User: The target is a response regulator transcription factor from a Chloroflexota bacterium.

Target sequence: MTVWCHTHSHIIQRHAIVPRRSRTDGLTGREVEILRRVTSGLTNRQLAEELGVSTRTIDAHLRSVYAKLGVKSRSAATRYAIEHHLV

Starting nanobody, numbered sequentially: EVQLVESGGGLVQPGGSLTLSCAASGFSVSSLNMAWYRQAPGKKRELVAYIFTDGYIAYMKSVKGRFTISRDNAKNSVYLQMNSLRAEDTAVYYCAAFDFDRDERYWGQGTLVTVSS

Structure prediction before any mutation:
Amino acid sequence: MTVWCHTHSHIIQRHAIVPRRSRTDGLTGREVEILRRVTSGLTNRQLAEELGVSTRTIDAHLRSVYAKLGVKSRSAATRYAIEHHLV
Amino acid sequence: EVQLVESGGGLVQPGGSLTLSCAASGFSVSSLNMAWYRQAPGKKRELVAYIFTDGYIAYMKSVKGRFTISRDNAKNSVYLQMNSLRAEDTAVYYCAAFDFDRDERYWGQGTLVTVSS
Repeated sequence: MTVWCHTHSHIIQRHAIVPRRSRTDGLTGREVEILRRVTSGLTNRQLAEELGVSTRTIDAHLRSVYAKLGVKSRSAATRYAIEHHLV
Repeated sequence: EVQLVESGGGLVQPGGSLTLSCAASGFSVSSLNMAWYRQAPGKKRELVAYIFTDGYIAYMKSVKGRFTISRDNAKNSVYLQMNSLRAEDTAVYYCAAFDFDRDERYWGQGTLVTVSS
């Protein structure tokens, strides 16, 4: 994560000034993209193919997403994405 | 073998209503998350409505208040009641089931809905 700290970068990027939108909730851009593709109905194998990585790598990304969202399953992550308009 | 068969599509006037049906075999409709998607000509497939195994239901904004997803366990079917139809609802509608434990998804063949005056 390359969030610039307050005194050495542009003030508009400091975390305390502009509230983060709940739609990203600490997810990286790649993690948002993965969540959207899950909700569109891709299997883990299809996700791996589209992103050029192994299914093991997709599993690791999903675990990170689940932890950041506070959910424990792909079904719960899907529900979160729909409820929070990330899709 | 899992199969999903959609039916109920057709031509309807704006403001009209249609009910789509999705008959499932090879699994119980209460055991998997199920959803309706649609794909309009030249557009990407988009989610319409989602029903979860615990009965929670979610709708996309474009259809909320007009469309209702439901499940009938006795007929092993999922339905989409579409009211107040608009021209932009014209699409092929697909029933889907998701078995995340097995990393599987299932689609029906699709049923065409055309909303035209």

Expert: Every structure and every effect on binding here is a computed prediction about the interface, not a measurement.

User: The binder's N33, in CDR1, hydrogen-bonds to the target's S75. With N33→D, would you expect a stronger or weaker binder?

Expert: Much stronger, by prediction, and this mutant becomes the parent sequence. D33 keeps the bond to S75, and its negative charge probably suits a helix carrying the target's R74 and R79. Elsewhere, the binder's W107 settles against target G41. Binder D103 loses its salt bridge to R74, while binder R105 approaches that arginine and loses hydrogen bonds to target G41 and Q46, so the contacts alone don't explain the gain.

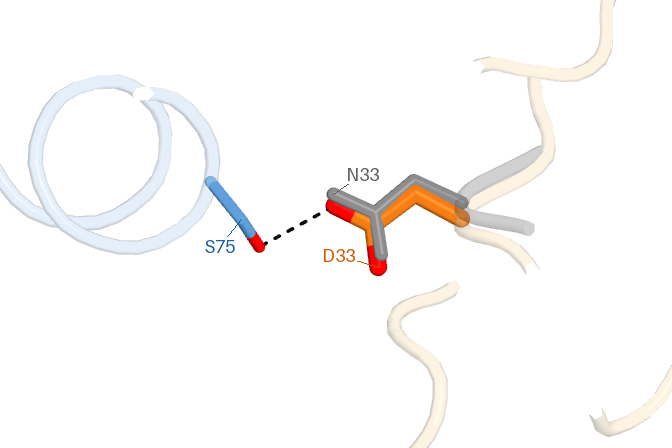
N33→D beside target S75, with the old side chain in gray, the new one in orange and target residues in blue. The close-ups each come from a single predicted structure, whose polar contacts are dashed; the text follows the consensus of the predictions, so the two can differ.

User: In CDR3, the binder's F100 rests against the target's R74 and S75. Would F100→D strengthen the grip?

Expert: No, predicted binding stays roughly where it was, and the parent sequence is kept. D100 still touches R74 and hydrogen-bonds to the S75 backbone, while binder D103 regains its salt bridge with R74. These polar contacts may offset the loss of the ring.

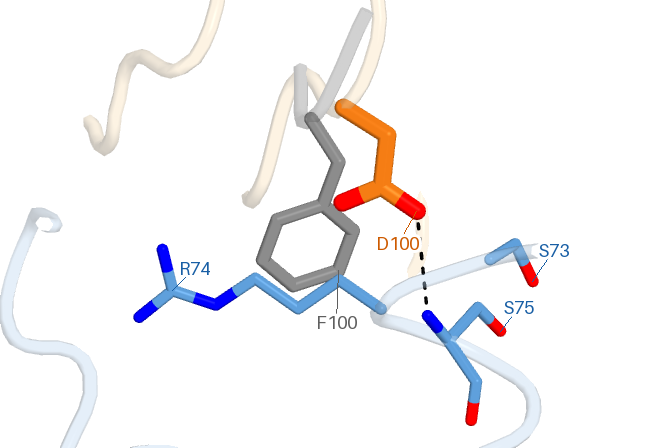
F100→D with target S73, R74 and S75.

User: The binder's D103, also in CDR3, only grazes the target's T43 and N44. What does D103→H do to affinity?

Expert: It lowers predicted affinity sharply, so D103 stays. The mutant has no reliable bound arrangement from which to read contacts. A small, negative side chain may matter near the target's R45 and R74, even when direct contact is light.

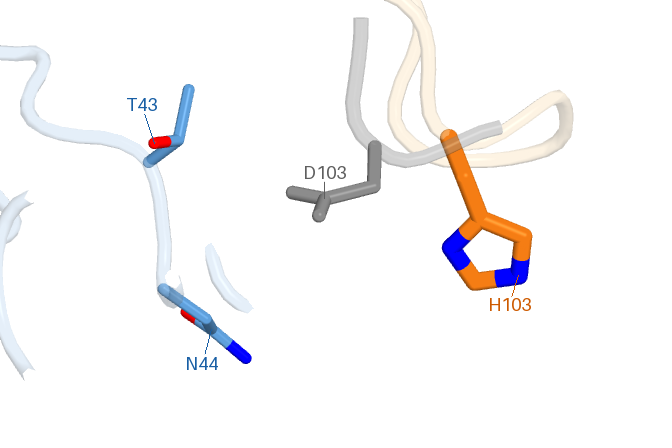
D103→H with target T43 and N44.

User: D33→L replaces the binder's hydrogen-bonding partner for target S75. Is the result stronger or weaker?

Expert: Far weaker in the prediction, and the mutation is dropped. The binder can no longer be placed with confidence. Leucine's side chain has neither charge nor a way to accept the serine's hydrogen bond, which likely makes it a poor match for this polar spot.

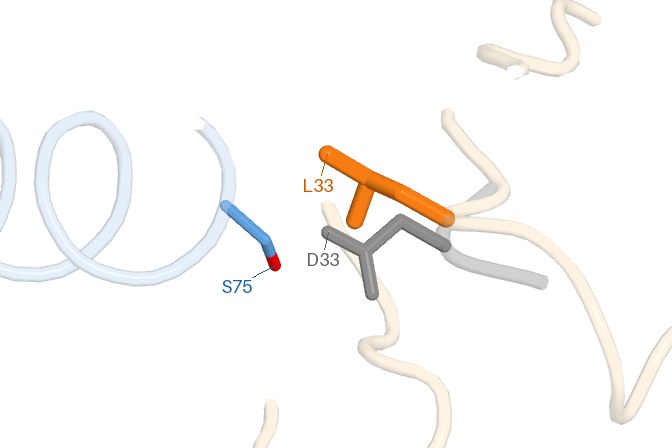
D33→L next to target S75.

User: The binder's Y56, in CDR2, lies against target R79 and hydrogen-bonds to target E83. Would Y56→Q tighten the hold?

Expert: No, modelled binding is about the same, and Y56 is retained. Q56 gives up the E83 bond but lies along R79 and hydrogen-bonds to it, and binder D103 gains a bond to the target's R45 backbone. One set of contacts seems to substitute for the other.

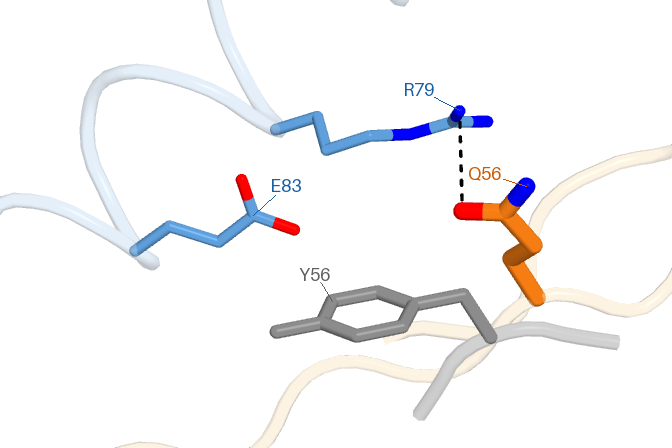
Y56→Q with target R79 and E83.

User: The binder's F52, in CDR2, sits against the target's T78 and R79. How does F52→E affect affinity?

Expert: Computed affinity falls steeply, so the parent sequence stands. No dependable binding position emerges. Glutamate might look like a partner for R79, but this stretch of helix probably needs the broad nonpolar cover that the ring supplies.

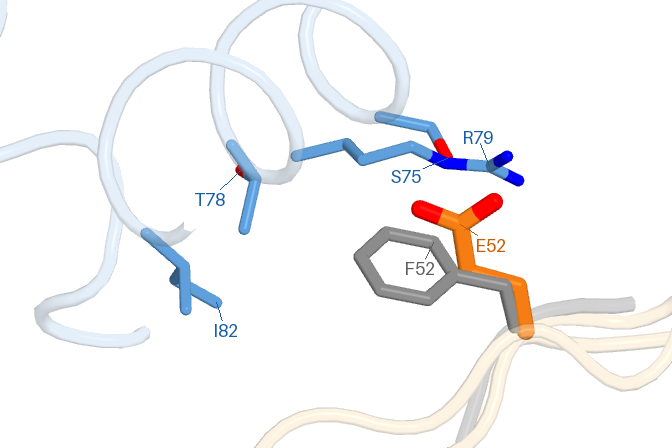
F52→E, overlaid on the parent's pose, with target S75, T78, R79 and I82.

User: Suppose the binder's F100, which contacts target R74 and S75, undergoes F100→I. Stronger or weaker?

Expert: Much weaker, as modelled, and F100 stays. I100 touches R74 but not S75. The binder's W107 leaves target G41, although binder R105 regains a hydrogen bond to that residue's backbone. Since aspartate is tolerated here, losing the ring cannot be the whole reason; isoleucine's branching next to the backbone may fit the loop badly.

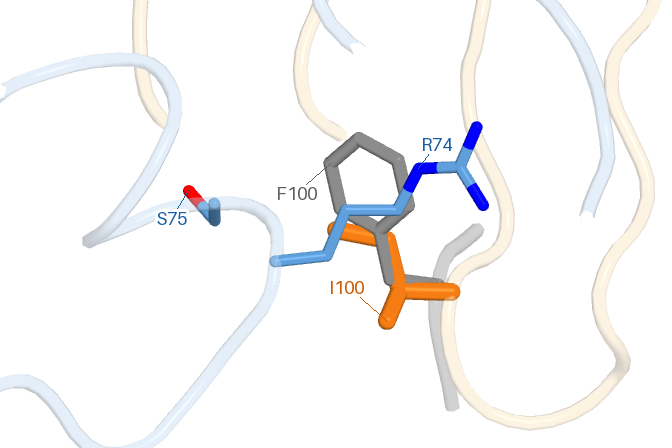
F100→I with target R74 and S75.

User: Would F52→L, where the binder's ring covers target T78 and R79, improve the grip?

Expert: No, it is predicted to weaken the grip greatly and is not kept. The complex is too uncertain to give contacts. Together with the glutamate result, this suggests that being hydrophobic is not enough, and that the ring's size or flat face matters.

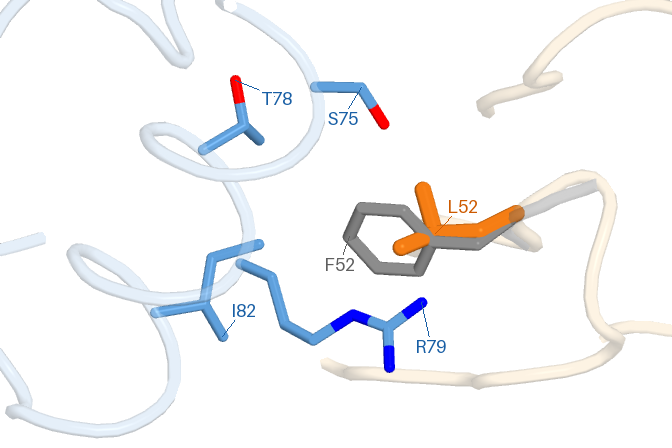
F52→L, overlaid on the parent's pose, with target S75, T78, R79 and I82.

User: The binder's E104, in CDR3, has no consistent contact with the target. What does the charge reversal E104→R do to affinity?

Expert: Nothing meaningful; predicted affinity holds steady and the parent sequence is unchanged. R104 finds no lasting partner either, which is probably why charge matters so little at this position.

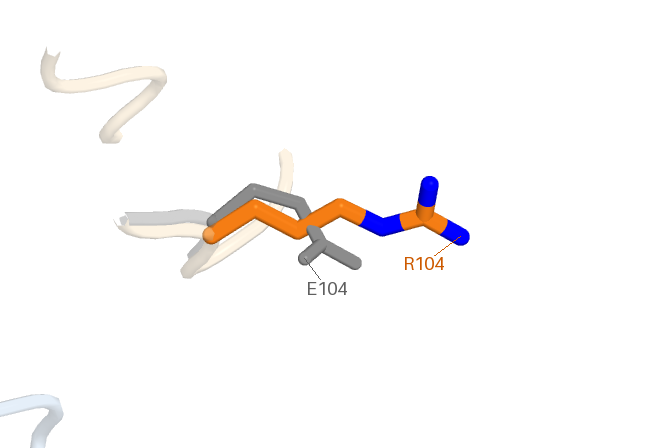
E104→R, with no target residue close enough to draw.

User: F100→N puts a small amide where the binder's ring meets target R74 and S75. Would you call that stronger or weaker?

Expert: Neither; computed binding is comparable, and F100 remains. N100 keeps only the contact with R74. Asparagine, aspartate and phenylalanine all have a flat group one carbon out from the backbone, so shape may be what separates them from isoleucine.

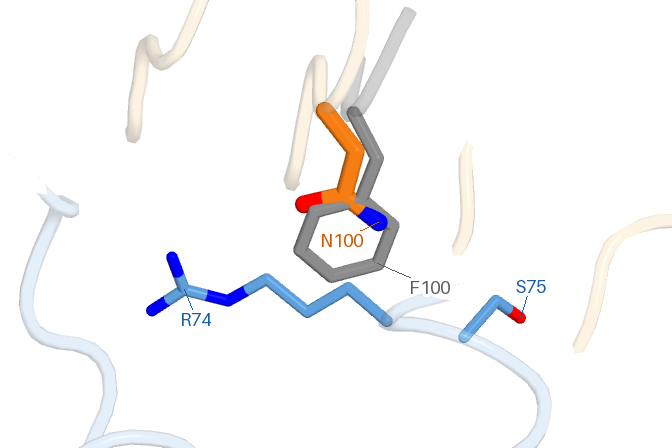
F100→N with target R74 and S75.

User: The binder's D103 lightly brushes target T43 and N44. Would D103→Q strengthen binding?

Expert: No, expected binding is far weaker, so the mutation is set aside. There is no trustworthy placement on the target. Like histidine, glutamate is larger than aspartate and lacks its negative charge, and either difference could be responsible.

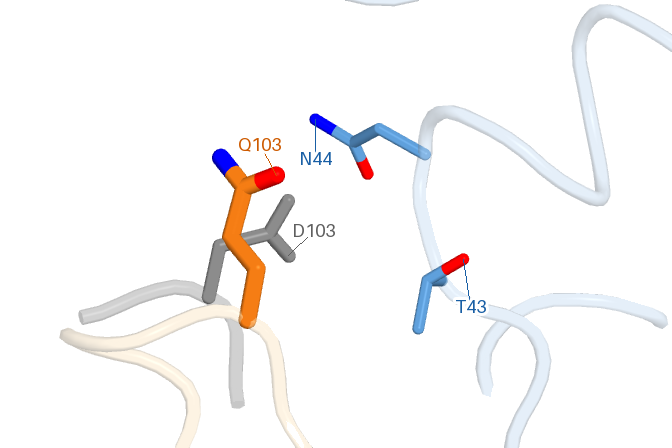
D103→Q with target T43 and N44.

User: The binder's I57, in CDR2, makes no persistent target contact. What happens to affinity with I57→T?

Expert: Predicted affinity rises, and T57 joins D33 in the parent sequence. The threonine makes no regular contact itself, but hydrogen bonds appear from binder Y37 to the target's G41 backbone and from binder D103 to its R45 backbone. The effect looks indirect, perhaps a change in how the binder sits, and the contacts don't show how it arises.

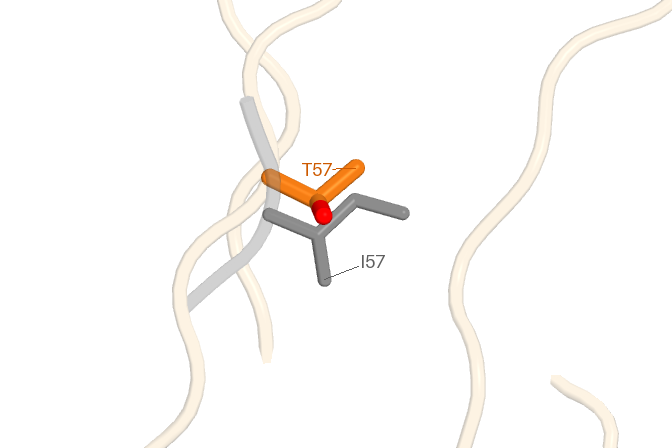
I57→T, with no target residue near enough to show.

User: Next door, the binder's A58 nestles against target I82. Does A58→Q make a stronger or weaker binder?

Expert: Weaker, by prediction, so A58 is kept. Q58 still touches I82, and also reaches target R79 and hydrogen-bonds to its backbone. Those added contacts don't explain the decline; fitting a long polar side chain beside a hydrophobic residue may cost more than they return.

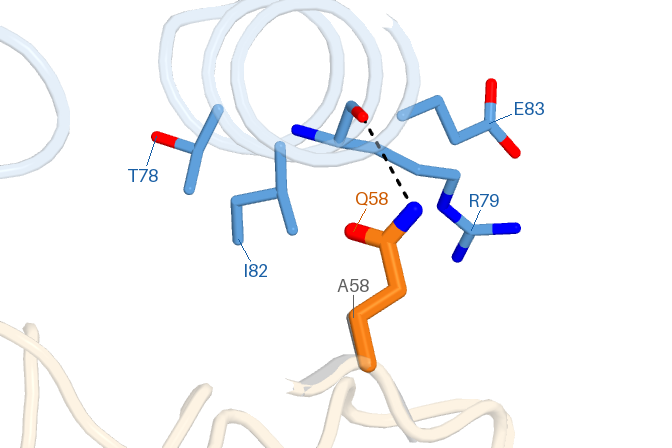
A58→Q with target T78, R79, I82 and E83.

User: The binder's R105, in CDR3, leans on target G41 and T43 and hydrogen-bonds to the G41 backbone. Would R105→A strengthen the grip?

Expert: Yes, it strengthens modelled binding, and A105 enters the parent sequence. Alanine only skims G41 and T43, while the binder's framework residue Y37 now presses against G41. Removing a long, positive side chain may relieve crowding or repulsion from this arginine-rich face of the target.

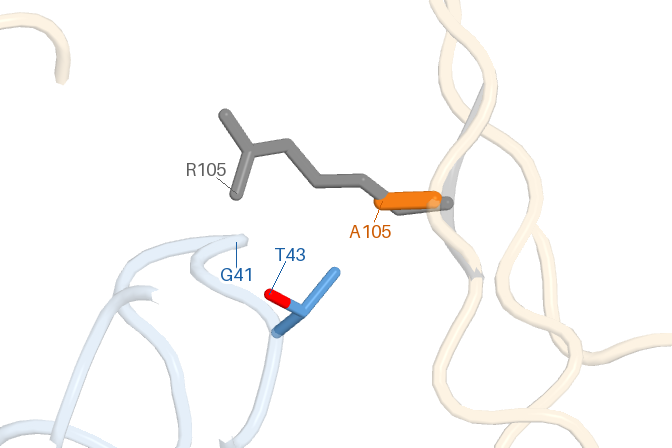
R105→A with target G41 and T43, the earlier binder overlaid on the mutant's pose.

User: The binder's D103 now sits against target T43 and N44 and hydrogen-bonds to the backbone of N44 and R45. What does D103→Y do to affinity?

Expert: It lowers computed affinity by a wide margin and is not carried forward. Y103 touches only N44 and makes neither backbone bond, and binder Y37 loses its hold on target G41. The bulky ring probably cannot fit where aspartate does and disturbs the neighboring contacts.

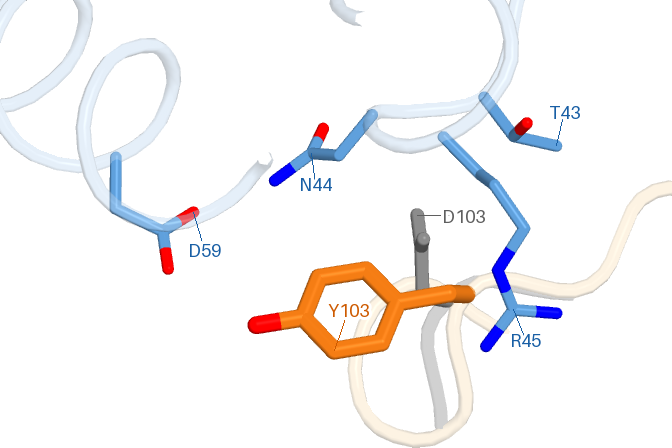
D103→Y with target T43, N44, R45 and D59.

User: D103→N keeps the size of the binder side chain that meets target T43, N44 and R45, but removes its charge. Stronger or weaker?

Expert: Weaker in the prediction, so D103 stays. N103 keeps the contact and backbone bond with N44 but loses T43 and R45. The drop is milder than with the larger replacements, suggesting that both compact size and the carboxylate contribute.

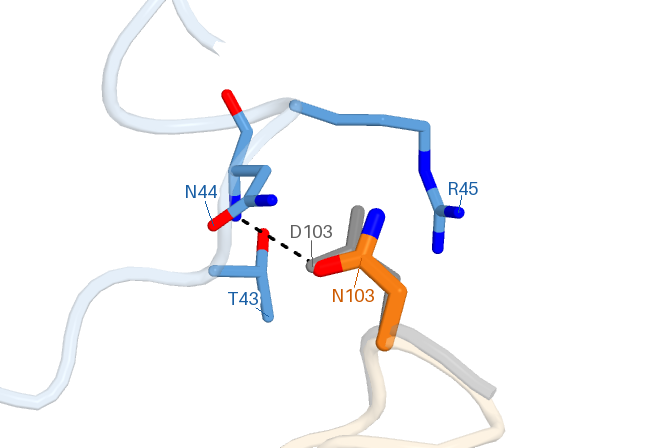
D103→N with target T43, N44 and R45.

User: The binder's F98, in CDR3, lies over target G41. Would F98→K give a firmer hold?

Expert: No, it loosens the predicted hold, and the parent sequence stands. K98 makes only glancing contact with target V38 and G41, although binder D103 gains a salt bridge to target R74. Glycine leaves the backbone exposed, and a flexible, charged lysine likely covers it poorly.

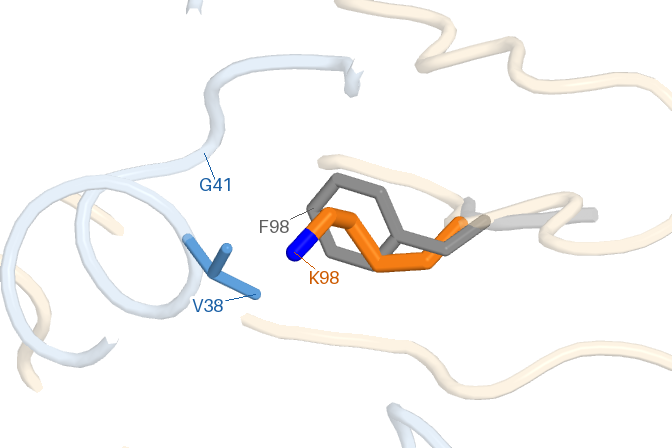
F98→K with target V38 and G41.

User: The binder's D33 still hydrogen-bonds to target S75. How does affinity respond to D33→Y?

Expert: It is predicted to drop heavily, so D33 is retained. No convincing complex emerges. Tyrosine can form hydrogen bonds, but it is uncharged and probably too large for a site that suits a short polar group.

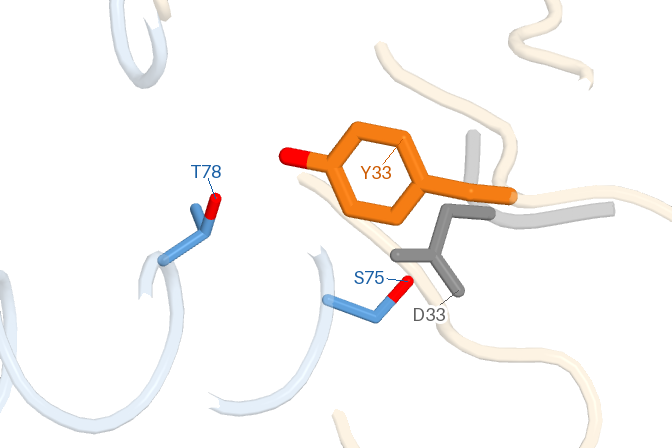
D33→Y with target S75 and T78.

User: With F98→L, leucine replaces the binder's ring against target G41. Would that binder be stronger or weaker?

Expert: Neither; expected binding is comparable, and F98 stays. L98 preserves the contact with G41. Given the lysine result, nonpolar cover seems to matter here more than an aromatic ring does.

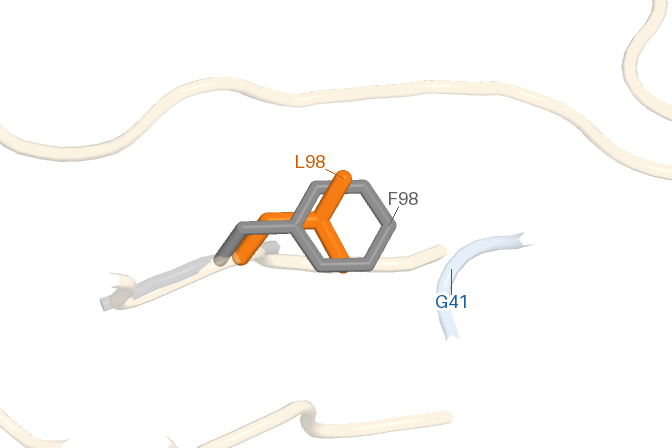
F98→L beside target G41.

User: Which design ranks highest overall?

Expert: The one carrying N33→D, I57→T and R105→A. Its interface is modelled with confidence, and it is predicted to bind far better than the starting nanobody.

Its sequence: EVQLVESGGGLVQPGGSLTLSCAASGFSVSSLDMAWYRQAPGKKRELVAYIFTDGYTAYMKSVKGRFTISRDNAKNSVYLQMNSLRAEDTAVYYCAAFDFDRDEAYWGQGTLVTVSS

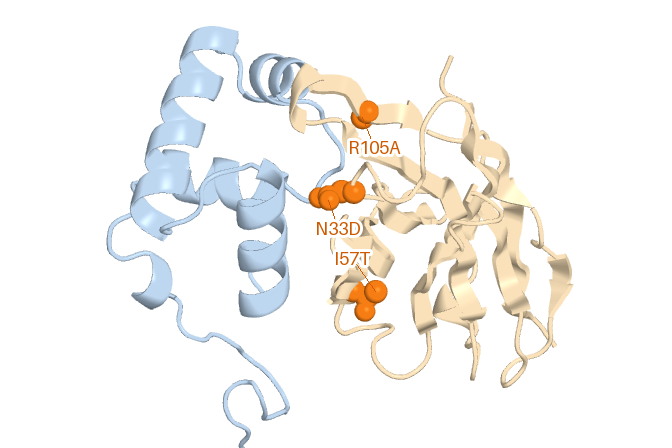
The whole final complex, with the target in pale blue, the binder in pale orange and the side chains that differ from the start as orange spheres.

User: What does this target want from a binder?

Expert: The predictions favor short acidic side chains at two binder positions: D33 facing target S75, and D103 against the target backbone at N44 and R45. They also favor the binder's F52 ring over target T78 and R79, a small A58 beside target I82, and a nonpolar residue at 98 over target G41. Threonine is preferred to isoleucine at 57, and alanine to arginine at 105, apparently for indirect reasons.

The modelled interface also uses binder Y37 on the target's T39 to G41 loop, binder L47 and Y50 on target I82, a salt bridge from binder D54 to target R79, and binder M60 and K61 on target V87 and H85. No mutant here tests those positions.

There is room for glutamine at binder position 56, aspartate or asparagine at 100, and arginine at 104. The predictions argue against leucine or tyrosine at 33, glutamate or leucine at 52, glutamine at 58, lysine at 98, isoleucine at 100, and larger or uncharged residues at 103.